# Mutating an antibody Fv against Hymenobacter terrenus acyl carrier protein

Target, acyl carrier protein: MTSATAFAPRSLQQQVLRIIGQRKSLRVRSLRLNLRLTQLYFDLLDVVDIILELESCFHITIPDDVPFVTLGDFVNYVATHTTPPAKR

Starting Fv, numbered sequentially along each chain: VH: EVQLVESGGGLIQPGGSLRLSCSASEFTPGIRIDTWVRQAPGKGLEWVSIILGGSMINYADSVKGRFSISRDDSRNTLYLQMNSLRAEDTAVYYCARLEIVRRDDGRLGLLYIWGQGTMVTVSS VL: QSALTQPPSASGSPGQSVTISCTGTRSDVGGSNYVSWYQQHPGKAPKLIISEVNYRPSGVPARFSGSKSGNRASLTVSGLQTEDEADYYCSSLAYFSLRWVFGTGTKVTVL

Predicted starting complex, target first:
Amino acid sequence: MTSATAFAPRSLQQQVLRIIGQRKSLRVRSLRLNLRLTQLYFDLLDVVDIILELESCFHITIPDDVPFVTLGDFVNYVATHTTPPAKR
Amino acid sequence: EVQLVESGGGLIQPGGSLRLSCSASEFTPGIRIDTWVRQAPGKGLEWVSIILGGSMINYADSVKGRFSISRDDSRNTLYLQMNSLRAEDTAVYYCARLEIVRRDDGRLGLLYIWGQGTMVTVSS
Amino acid sequence: QSALTQPPSASGSPGQSVTISCTGTRSDVGGSNYVSWYQQHPGKAPKLIISEVNYRPSGVPARFSGSKSGNRASLTVSGLQTEDEADYYCSSLAYFSLRWVFGTGTKVTVL
Repeated sequence: MTSATAFAPRSLQQQVLRIIGQRKSLRVRSLRLNLRLTQLYFDLLDVVDIILELESCFHITIPDDVPFVTLGDFVNYVATHTTPPAKR
Repeated sequence: EVQLVESGGGLIQPGGSLRLSCSASEFTPGIRIDTWVRQAPGKGLEWVSIILGGSMINYADSVKGRFSISRDDSRNTLYLQMNSLRAEDTAVYYCARLEIVRRDDGRLGLLYIWGQGTMVTVSS
Repeated sequence: QSALTQPPSASGSPGQSVTISCTGTRSDVGGSNYVSWYQQHPGKAPKLIISEVNYRPSGVPARFSGSKSGNRASLTVSGLQTEDEADYYCSSLAYFSLRWVFGTGTKVTVL
């Protein structure tokens, strides 16, 4: 089913959301996974900045064919393409 | 610097098909946007199609349903399949690539790279 | 999507300034930071002059500058040179809808 009961997905989620929120000086607690990038007024280069920081922090490579529409899309990609998430 | 070279243009009758290719001189890792832009003789630039990440695609209304963009990263090549060609499709076709670069001021920006163009003539 | 509106022509003597407007809507020029300008000499591919409204890439002469206010972008060529005689196009990229729209073009003549 899901890893929703695992603590690692929540601490990874918070870390990803913090990286995203820093681009617009937004608090993690104001960010929801279903928010669209367009609702937060992110543009292309904001998205690229986020991707570069995620690649660095999680030691992953993010291909250019991944459609990032919501904040949850970033969380899901990182969760499925990284080593075990950082502990809380 | 990346060089883009278009090929596959030529003379074709209305209703015919052509496939254009755009070869890149080197691979560009990371996010880039590949596009086709055309210019009818004596006219301005007109956007035709765009592809991001191999799967996020859009077309100008004038070509929807007739043209198909695709890319093959293993060959460093962008394609435009043009079907049901009409006289108004007569133009020089450019491929253009929008690459993410680091600007002199440290911010990210877009580098707009153009090929030399290939001529498509649709005429009886 | 309608083309962005530019004047069909503009002219100036060497050393003078020429400003070209590029008028769109809220859904393109007004709402996008990805307004760019291209120079095109006869028979040549377009060449990038300005990106992100006002950024001048390396190798573009300092006499070129860009700006935007509301739905209107502008390219200014100060200290006009003979080689600046060309067609100039603006464009606006809407990233999330994946639409790219060009201006109608302006022929700049150096008198």

None of these binders has been made or assayed; all structures and outcomes are computed.

## Variant 1

Do VH G109E, VH L110F and VL F96L damage the interface?

Prediction: Yes, binding likely suffers greatly. In the starting design, VL F96 rests against target L37, T38, F42 and D43, VH L110 meets target L44, and VH G109 grazes target L45. Leucine may cover the phenylalanine's patch less well, but the variant has no reliable pose to inspect.

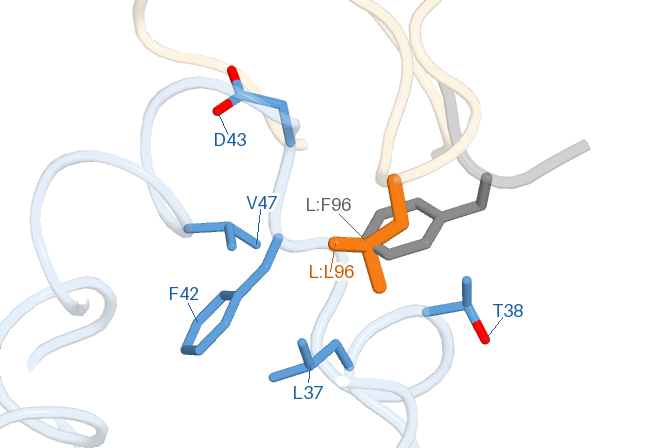
VL F96L beside target L37, T38, F42 and D43, with the old side chain gray, the new one orange and the target's residues blue. These views use one predicted model apiece and draw its polar contacts as dashes; the text follows the consensus of the predictions, so the two can differ.

## Variant 2

Briefly: what do VH I31T and VL F96M do to binding?

Prediction: They impair it severely, leaving no dependable pose. VH I31 lies against target D64 in the working design. Threonine offers less nonpolar surface there, and methionine lacks the flat ring of VL F96; either loss could matter.

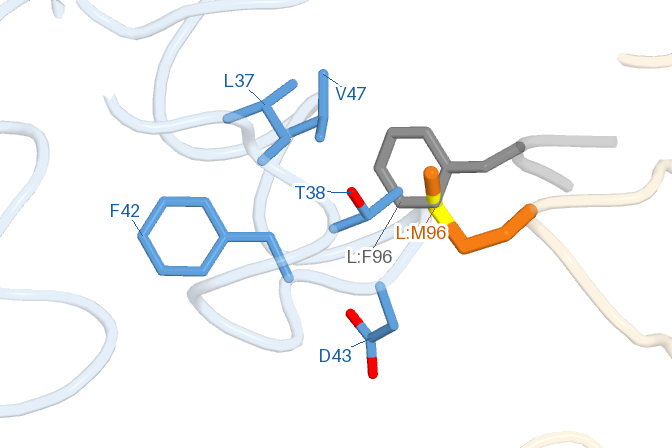
VL F96M beside target L37, T38, F42 and D43.

## Variant 3

Is a variant with VH M56A, VH L108I and VL Y34F at least as good as the working design?

Prediction: No, it falls far short and cannot be placed confidently. VL Y34 hydrogen-bonds to target D43 and the backbone of L44 and L45, which phenylalanine's side chain cannot do. Isoleucine also reshapes VH L108, which covers target L45, V48 and D49, while VH M56 is peripheral. No single cause can be assigned.

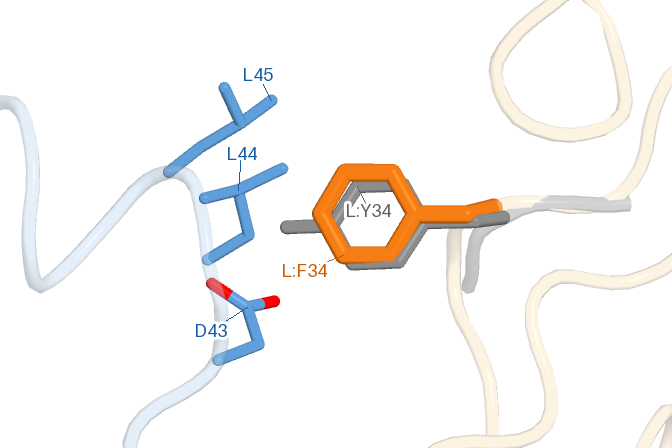
VL Y34F, laid onto the earlier pose, beside target D43, L44 and L45.

## Variant 4

Are VH I31V, VH L110F and VL N33M bad news for binding?

Prediction: Yes, binding suffers badly, and the pose becomes uncertain. The mutations shorten the side chain against target D64, enlarge the one against target L44 and replace one that brushes target D43. These contacts do not explain so large a drop.

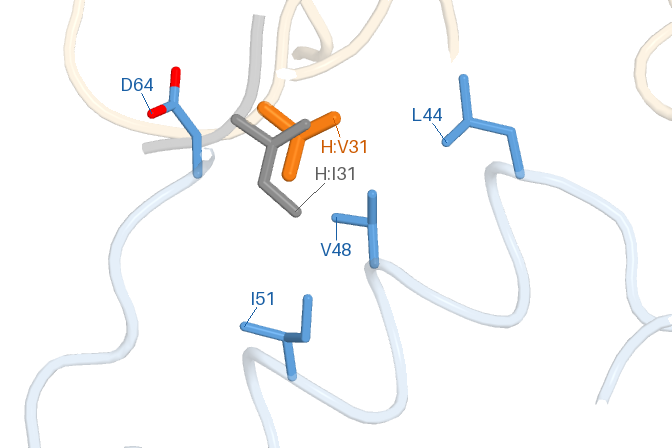
VH I31V near target L44, V48, I51 and D64.

## Variant 5

How do VH L108F and VL F96G affect recognition of the target?

Prediction: Recognition suffers heavily, with no trustworthy pose. Glycine removes the whole side chain facing target L37 and T38, and phenylalanine may crowd the target helix at L45, V48 and D49.

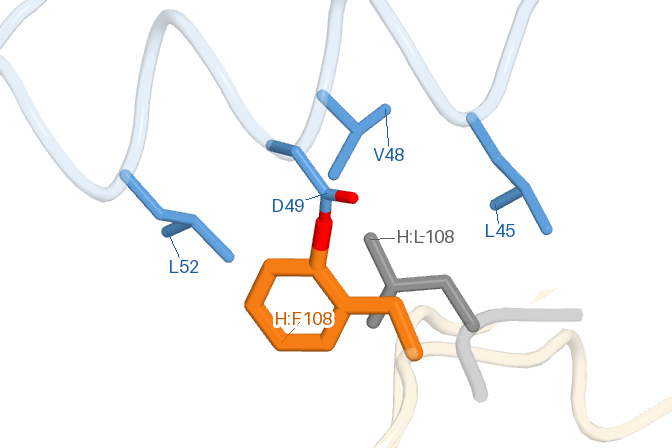
VH L108F beside target L45, V48, D49 and L52.

## Variant 6

Would VH I33D, VH L108P and VH G109A harm the interface?

Prediction: Yes, binding likely falls steeply, and no clear pose emerges. VH I33 skims target L44, so aspartate would bring charge near a nonpolar side chain. Proline and alanine may also restrict the CDR-H3 backbone where it passes target L45.

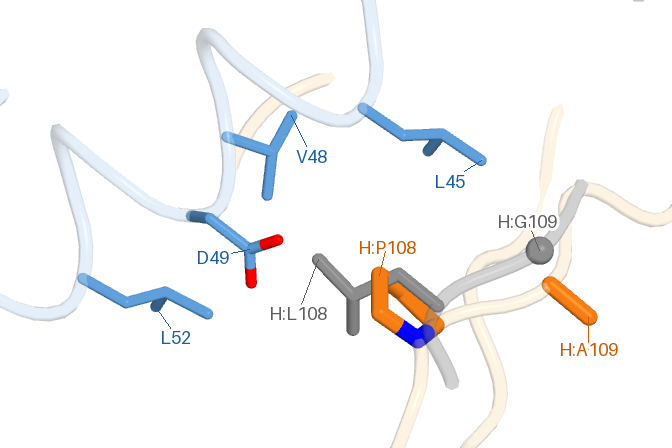
VH L108P and G109A, laid onto the earlier pose, near target L45, V48 and D49.

## Variant 7

In short, how does binding respond to VH R32K, VH G109R and VH L110I?

Prediction: There is little effect, so the starting design remains the working design. VH 32 and 109 stay at the margin, which may explain their tolerance. VH 110 shifts from target L44 to L45. Elsewhere, VH R102 gains a salt bridge to target D49, and VL F96 leaves target F42.

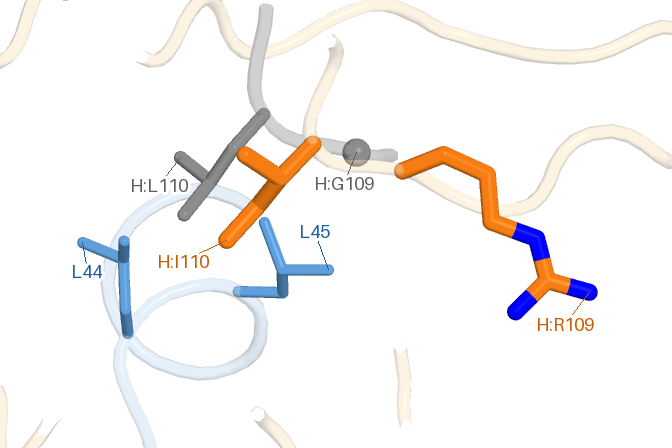
VH L110I and G109R beside target L44 and L45.

## Variant 8

Does a variant with VH I31Y and VL Y95R measure up to the working design?

Prediction: No, it falls far below, without a credible pose. VL Y95 leans on target L44, a nonpolar partner that probably suits arginine poorly. The bulkier tyrosine near target D64 could also contribute.

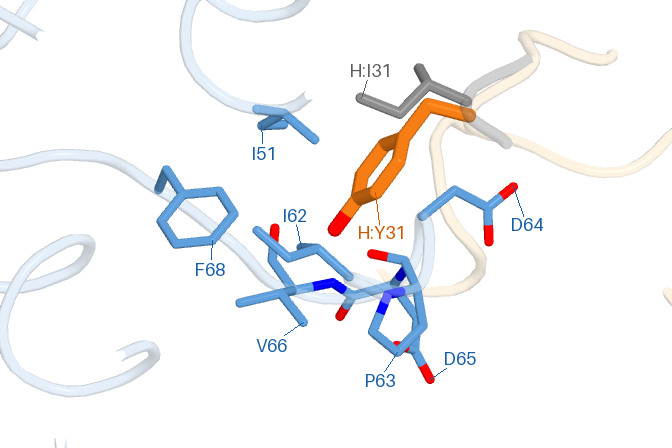
VH I31Y, laid onto the earlier pose, near target I51, I62 and D64.

## Variant 9

Frankly, do VH G30R, VH I31F and VH S55T spell trouble?

Prediction: No, binding improves, and this becomes the working design. Where glycine hardly reaches the target, VH R30 forms a salt bridge with target E55 and a hydrogen bond to the I62 backbone. VH F31 keeps isoleucine's contact with target D64, adds a hydrogen bond to it through its own backbone, and spreads over target V48, I51 and L52, a nonpolar helical surface suited to a ring.

VH T55 now hydrogen-bonds to target D65, which VH M56 also contacts, while VH R71 loses its salt bridge to target D64. The gain cannot be divided among the mutations.

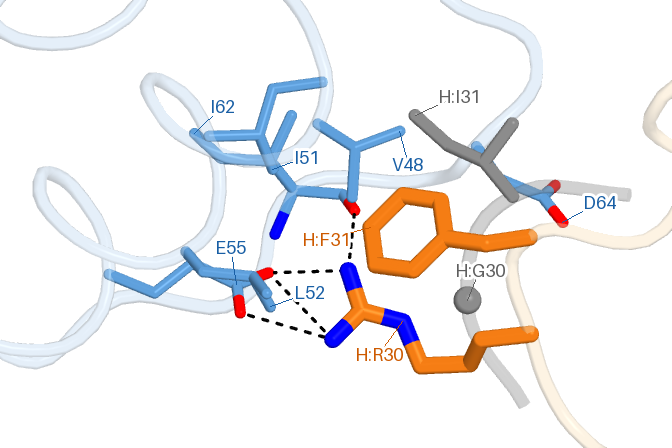
VH I31F and G30R beside target V48, I51, L52, E55, I62 and D64.

## Variant 10

What happens to recognition with VH T55N and VH L110F?

Prediction: It looks essentially the same, and neither mutation is kept. Asparagine gives up the hydrogen bond to target D65, while phenylalanine extends from target L44 onto L45. The effects may be small or may cancel.

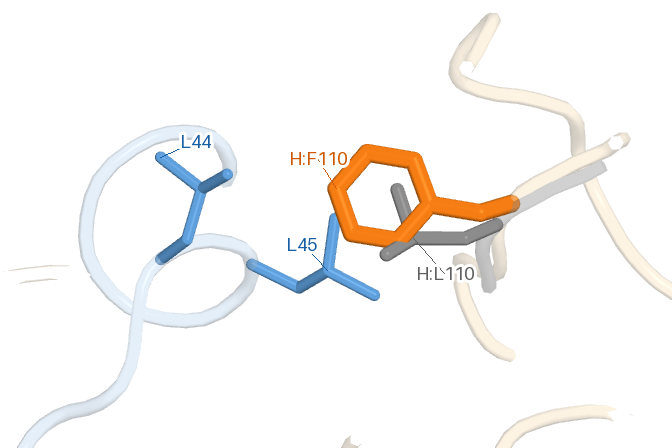
VH L110F beside target L44 and L45.

## Variant 11

Do VH T55M and VL Y34F weaken the interface?

Prediction: No, binding likely holds, though the working design stays. Methionine trades the hydrogen bond to target D65 for packing. VL F34 loses tyrosine's hydrogen bonds but still covers target D43, L44 and L45, suggesting that the hydroxyl is dispensable in this background.

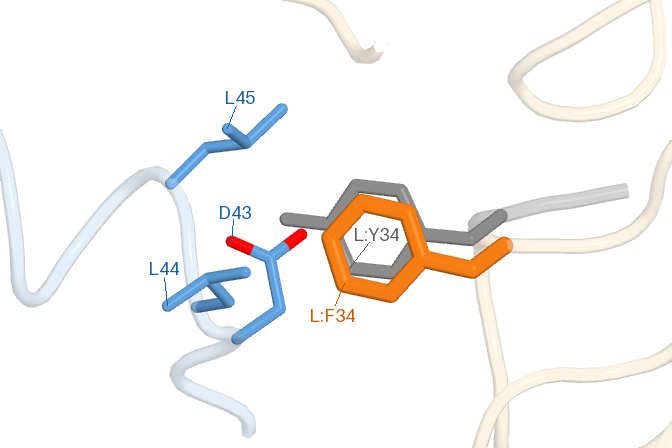
VL Y34F beside target D43, L44 and L45.

## Variant 12

Briefly: what is the effect of VH F31Y and VH T55S?

Prediction: Next to none, and both are dropped. Tyrosine keeps target V48, I51 and D64 but loses L52, and serine lets go of target D65. The restored salt bridge between VH R71 and target D64 may compensate.

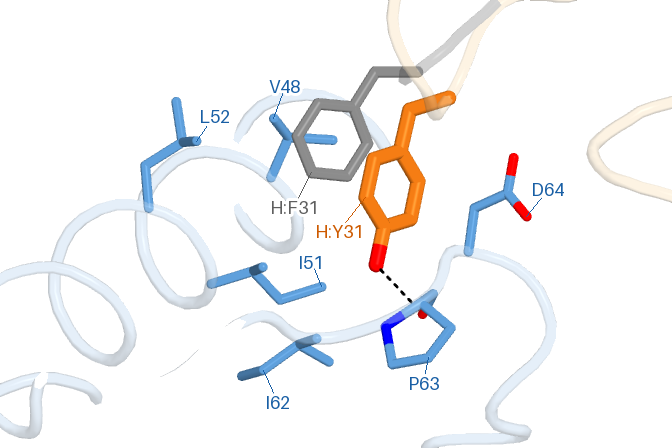
VH F31Y near target V48, I51, L52 and D64.

## Variant 13

Does a variant with VH F31L, VH T55W and VH L108E clear the bar set by the working design?

Prediction: No, it misses widely, and its pose is unresolved. Glutamate at VH 108 would face nonpolar target L45 and V48 and acidic D49, a plausible mismatch. The smaller VH 31 and much larger VH 55 cannot be ruled out.

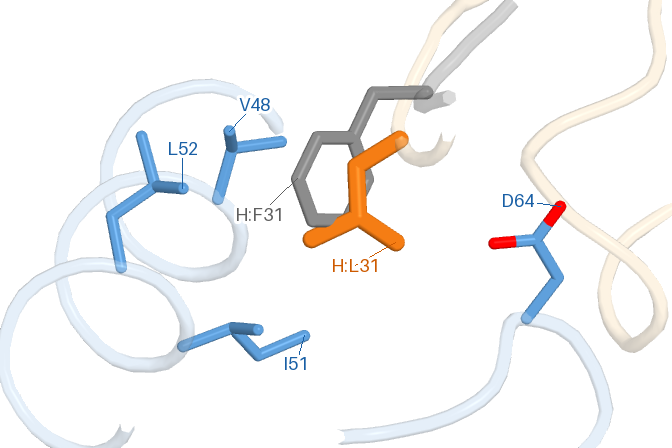
VH F31L near target V48, I51, L52 and D64.

## Variant 14

Are VH R30N, VH F31L and VL F96M bad news?

Prediction: Yes, binding drops sharply, with no convincing pose. Neutral asparagine cannot keep the salt bridge to target E55. The rings covering target V48, I51 and L52 and target L37 and T38 go too, so several contacts may fail together.

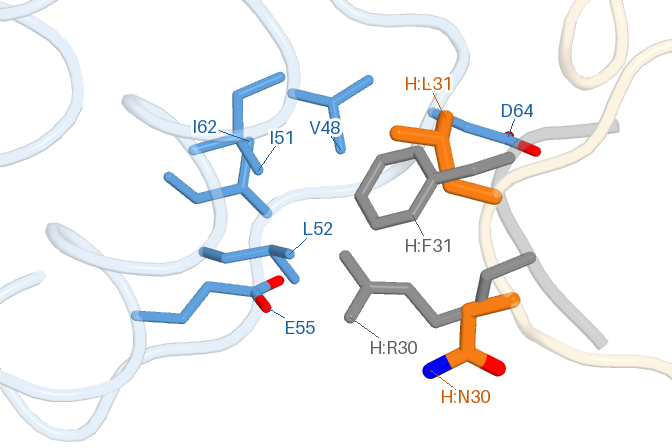
VH F31L and R30N near target V48, I51, L52, E55 and I62.

## Variant 15

How do VH L52E and VL Y34L change recognition?

Prediction: Recognition improves greatly, and both join the working design. VL L34 sits against target D43, L44 and L45 without tyrosine's hydrogen bonds, and may fit the two leucines better. VH E52, like the leucine it replaces, only grazes target D64.

Elsewhere, VL R26 gains packing and a hydrogen bond with target Y41, and VH I100 moves from target L45 to L44. VH L108 leaves target L45, and VH T55 loses its bond to target D65. The Fv may be settling differently, but neither mutation can be credited alone.

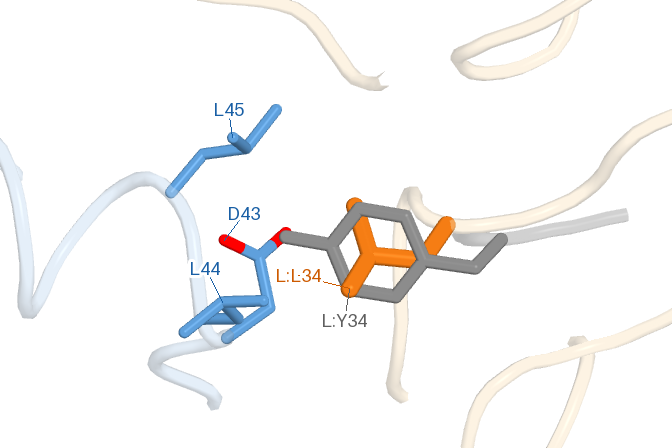
VL Y34L beside target D43, L44 and L45.

## Variant 16

Would VH I100V and VL A94I damage the interface?

Prediction: No, binding likely stays level, and neither is retained. Valine keeps target V48 and exchanges L44 for L45, while VL 94 has no lasting contact either way. VL R26 loses target Y41 at no evident cost.

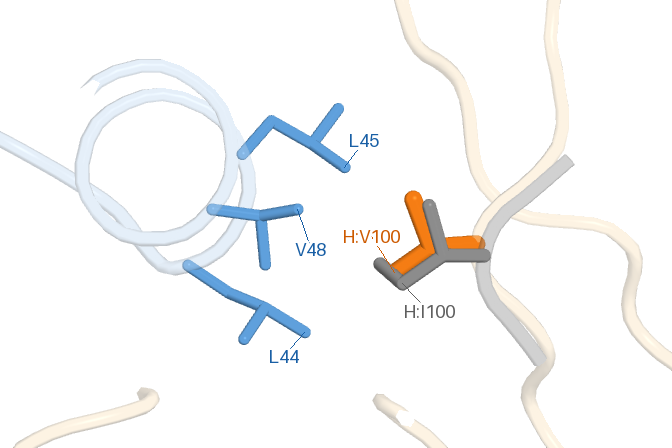
VH I100V beside target L44, L45 and V48.

## Variant 17

In brief, what do VH F31L and VL G31V do to binding?

Prediction: Very little, so the working design stands. VH L31 keeps the backbone hydrogen bond to target D64 but loses the ring's contacts with target V48, I51 and L52. VL V31 settles against target Y41, which glycine scarcely reaches, perhaps offsetting that loss.

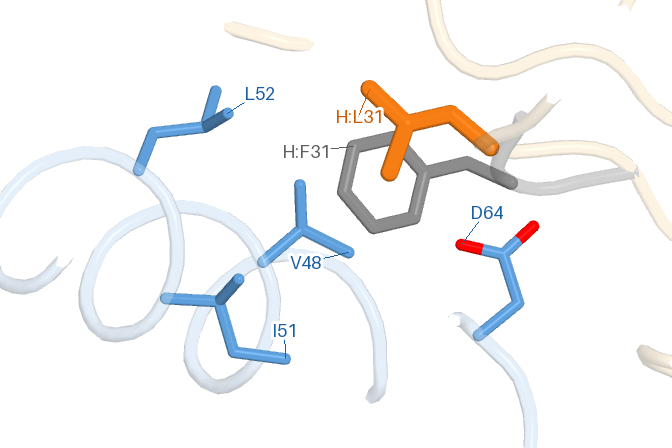
VH F31L near target V48, I51, L52 and D64.

## Variant 18

Does a variant with VH L110F and VL R26N at least match the working design?

Prediction: No, it falls short and is set aside. Asparagine loses arginine's hold on target Y41. VH F110 adds target L44 to its L45 contact, while VH I100 and VL L34 both lose target L44. Either mutation could be responsible, although variant 10 tolerates VH F110 and variant 16 tolerates losing the Y41 contacts.

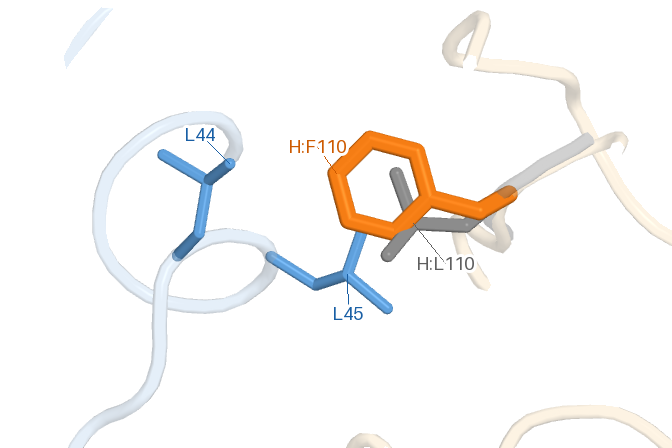
VH L110F beside target L44 and L45.

## What this target wants from a binder

The best design is variant 15, carrying VH G30R, I31F, L52E and S55T with VL Y34L. It is predicted to bind far better than the start, with moderate confidence in the interface.

Final design: VH: EVQLVESGGGLIQPGGSLRLSCSASEFTPRFRIDTWVRQAPGKGLEWVSIIEGGTMINYADSVKGRFSISRDDSRNTLYLQMNSLRAEDTAVYYCARLEIVRRDDGRLGLLYIWGQGTMVTVSS VL: QSALTQPPSASGSPGQSVTISCTGTRSDVGGSNLVSWYQQHPGKAPKLIISEVNYRPSGVPARFSGSKSGNRASLTVSGLQTEDEADYYCSSLAYFSLRWVFGTGTKVTVL

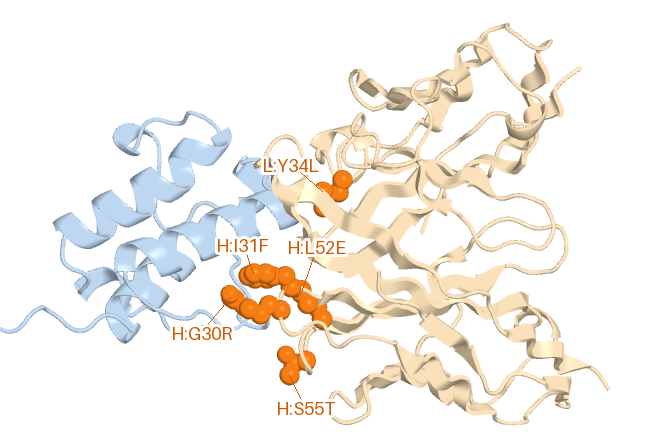
The final complex, with the target pale blue, the binder pale orange and side chains that differ from the start as orange spheres.

The predictions favor nonpolar cover for target L44, L45 and V48, supplied by VH I100, L108 and L110 and VL L34 and Y95. Alongside it, they favor arginine at VH 30 for target E55, a ring at VH 31 for target V48, I51 and L52, and phenylalanine at VL 96 for target L37 and T38. Leucine can serve at VH 31 when paired with VL V31. VL R26 supplies contact with target Y41, while VH 55 accepts several side chains.

The predictions argue against replacing VH L108 or VL F96, or putting charge at VH 33 or VL 95. Every such variant is predicted to bind far worse, although each also carries other mutations.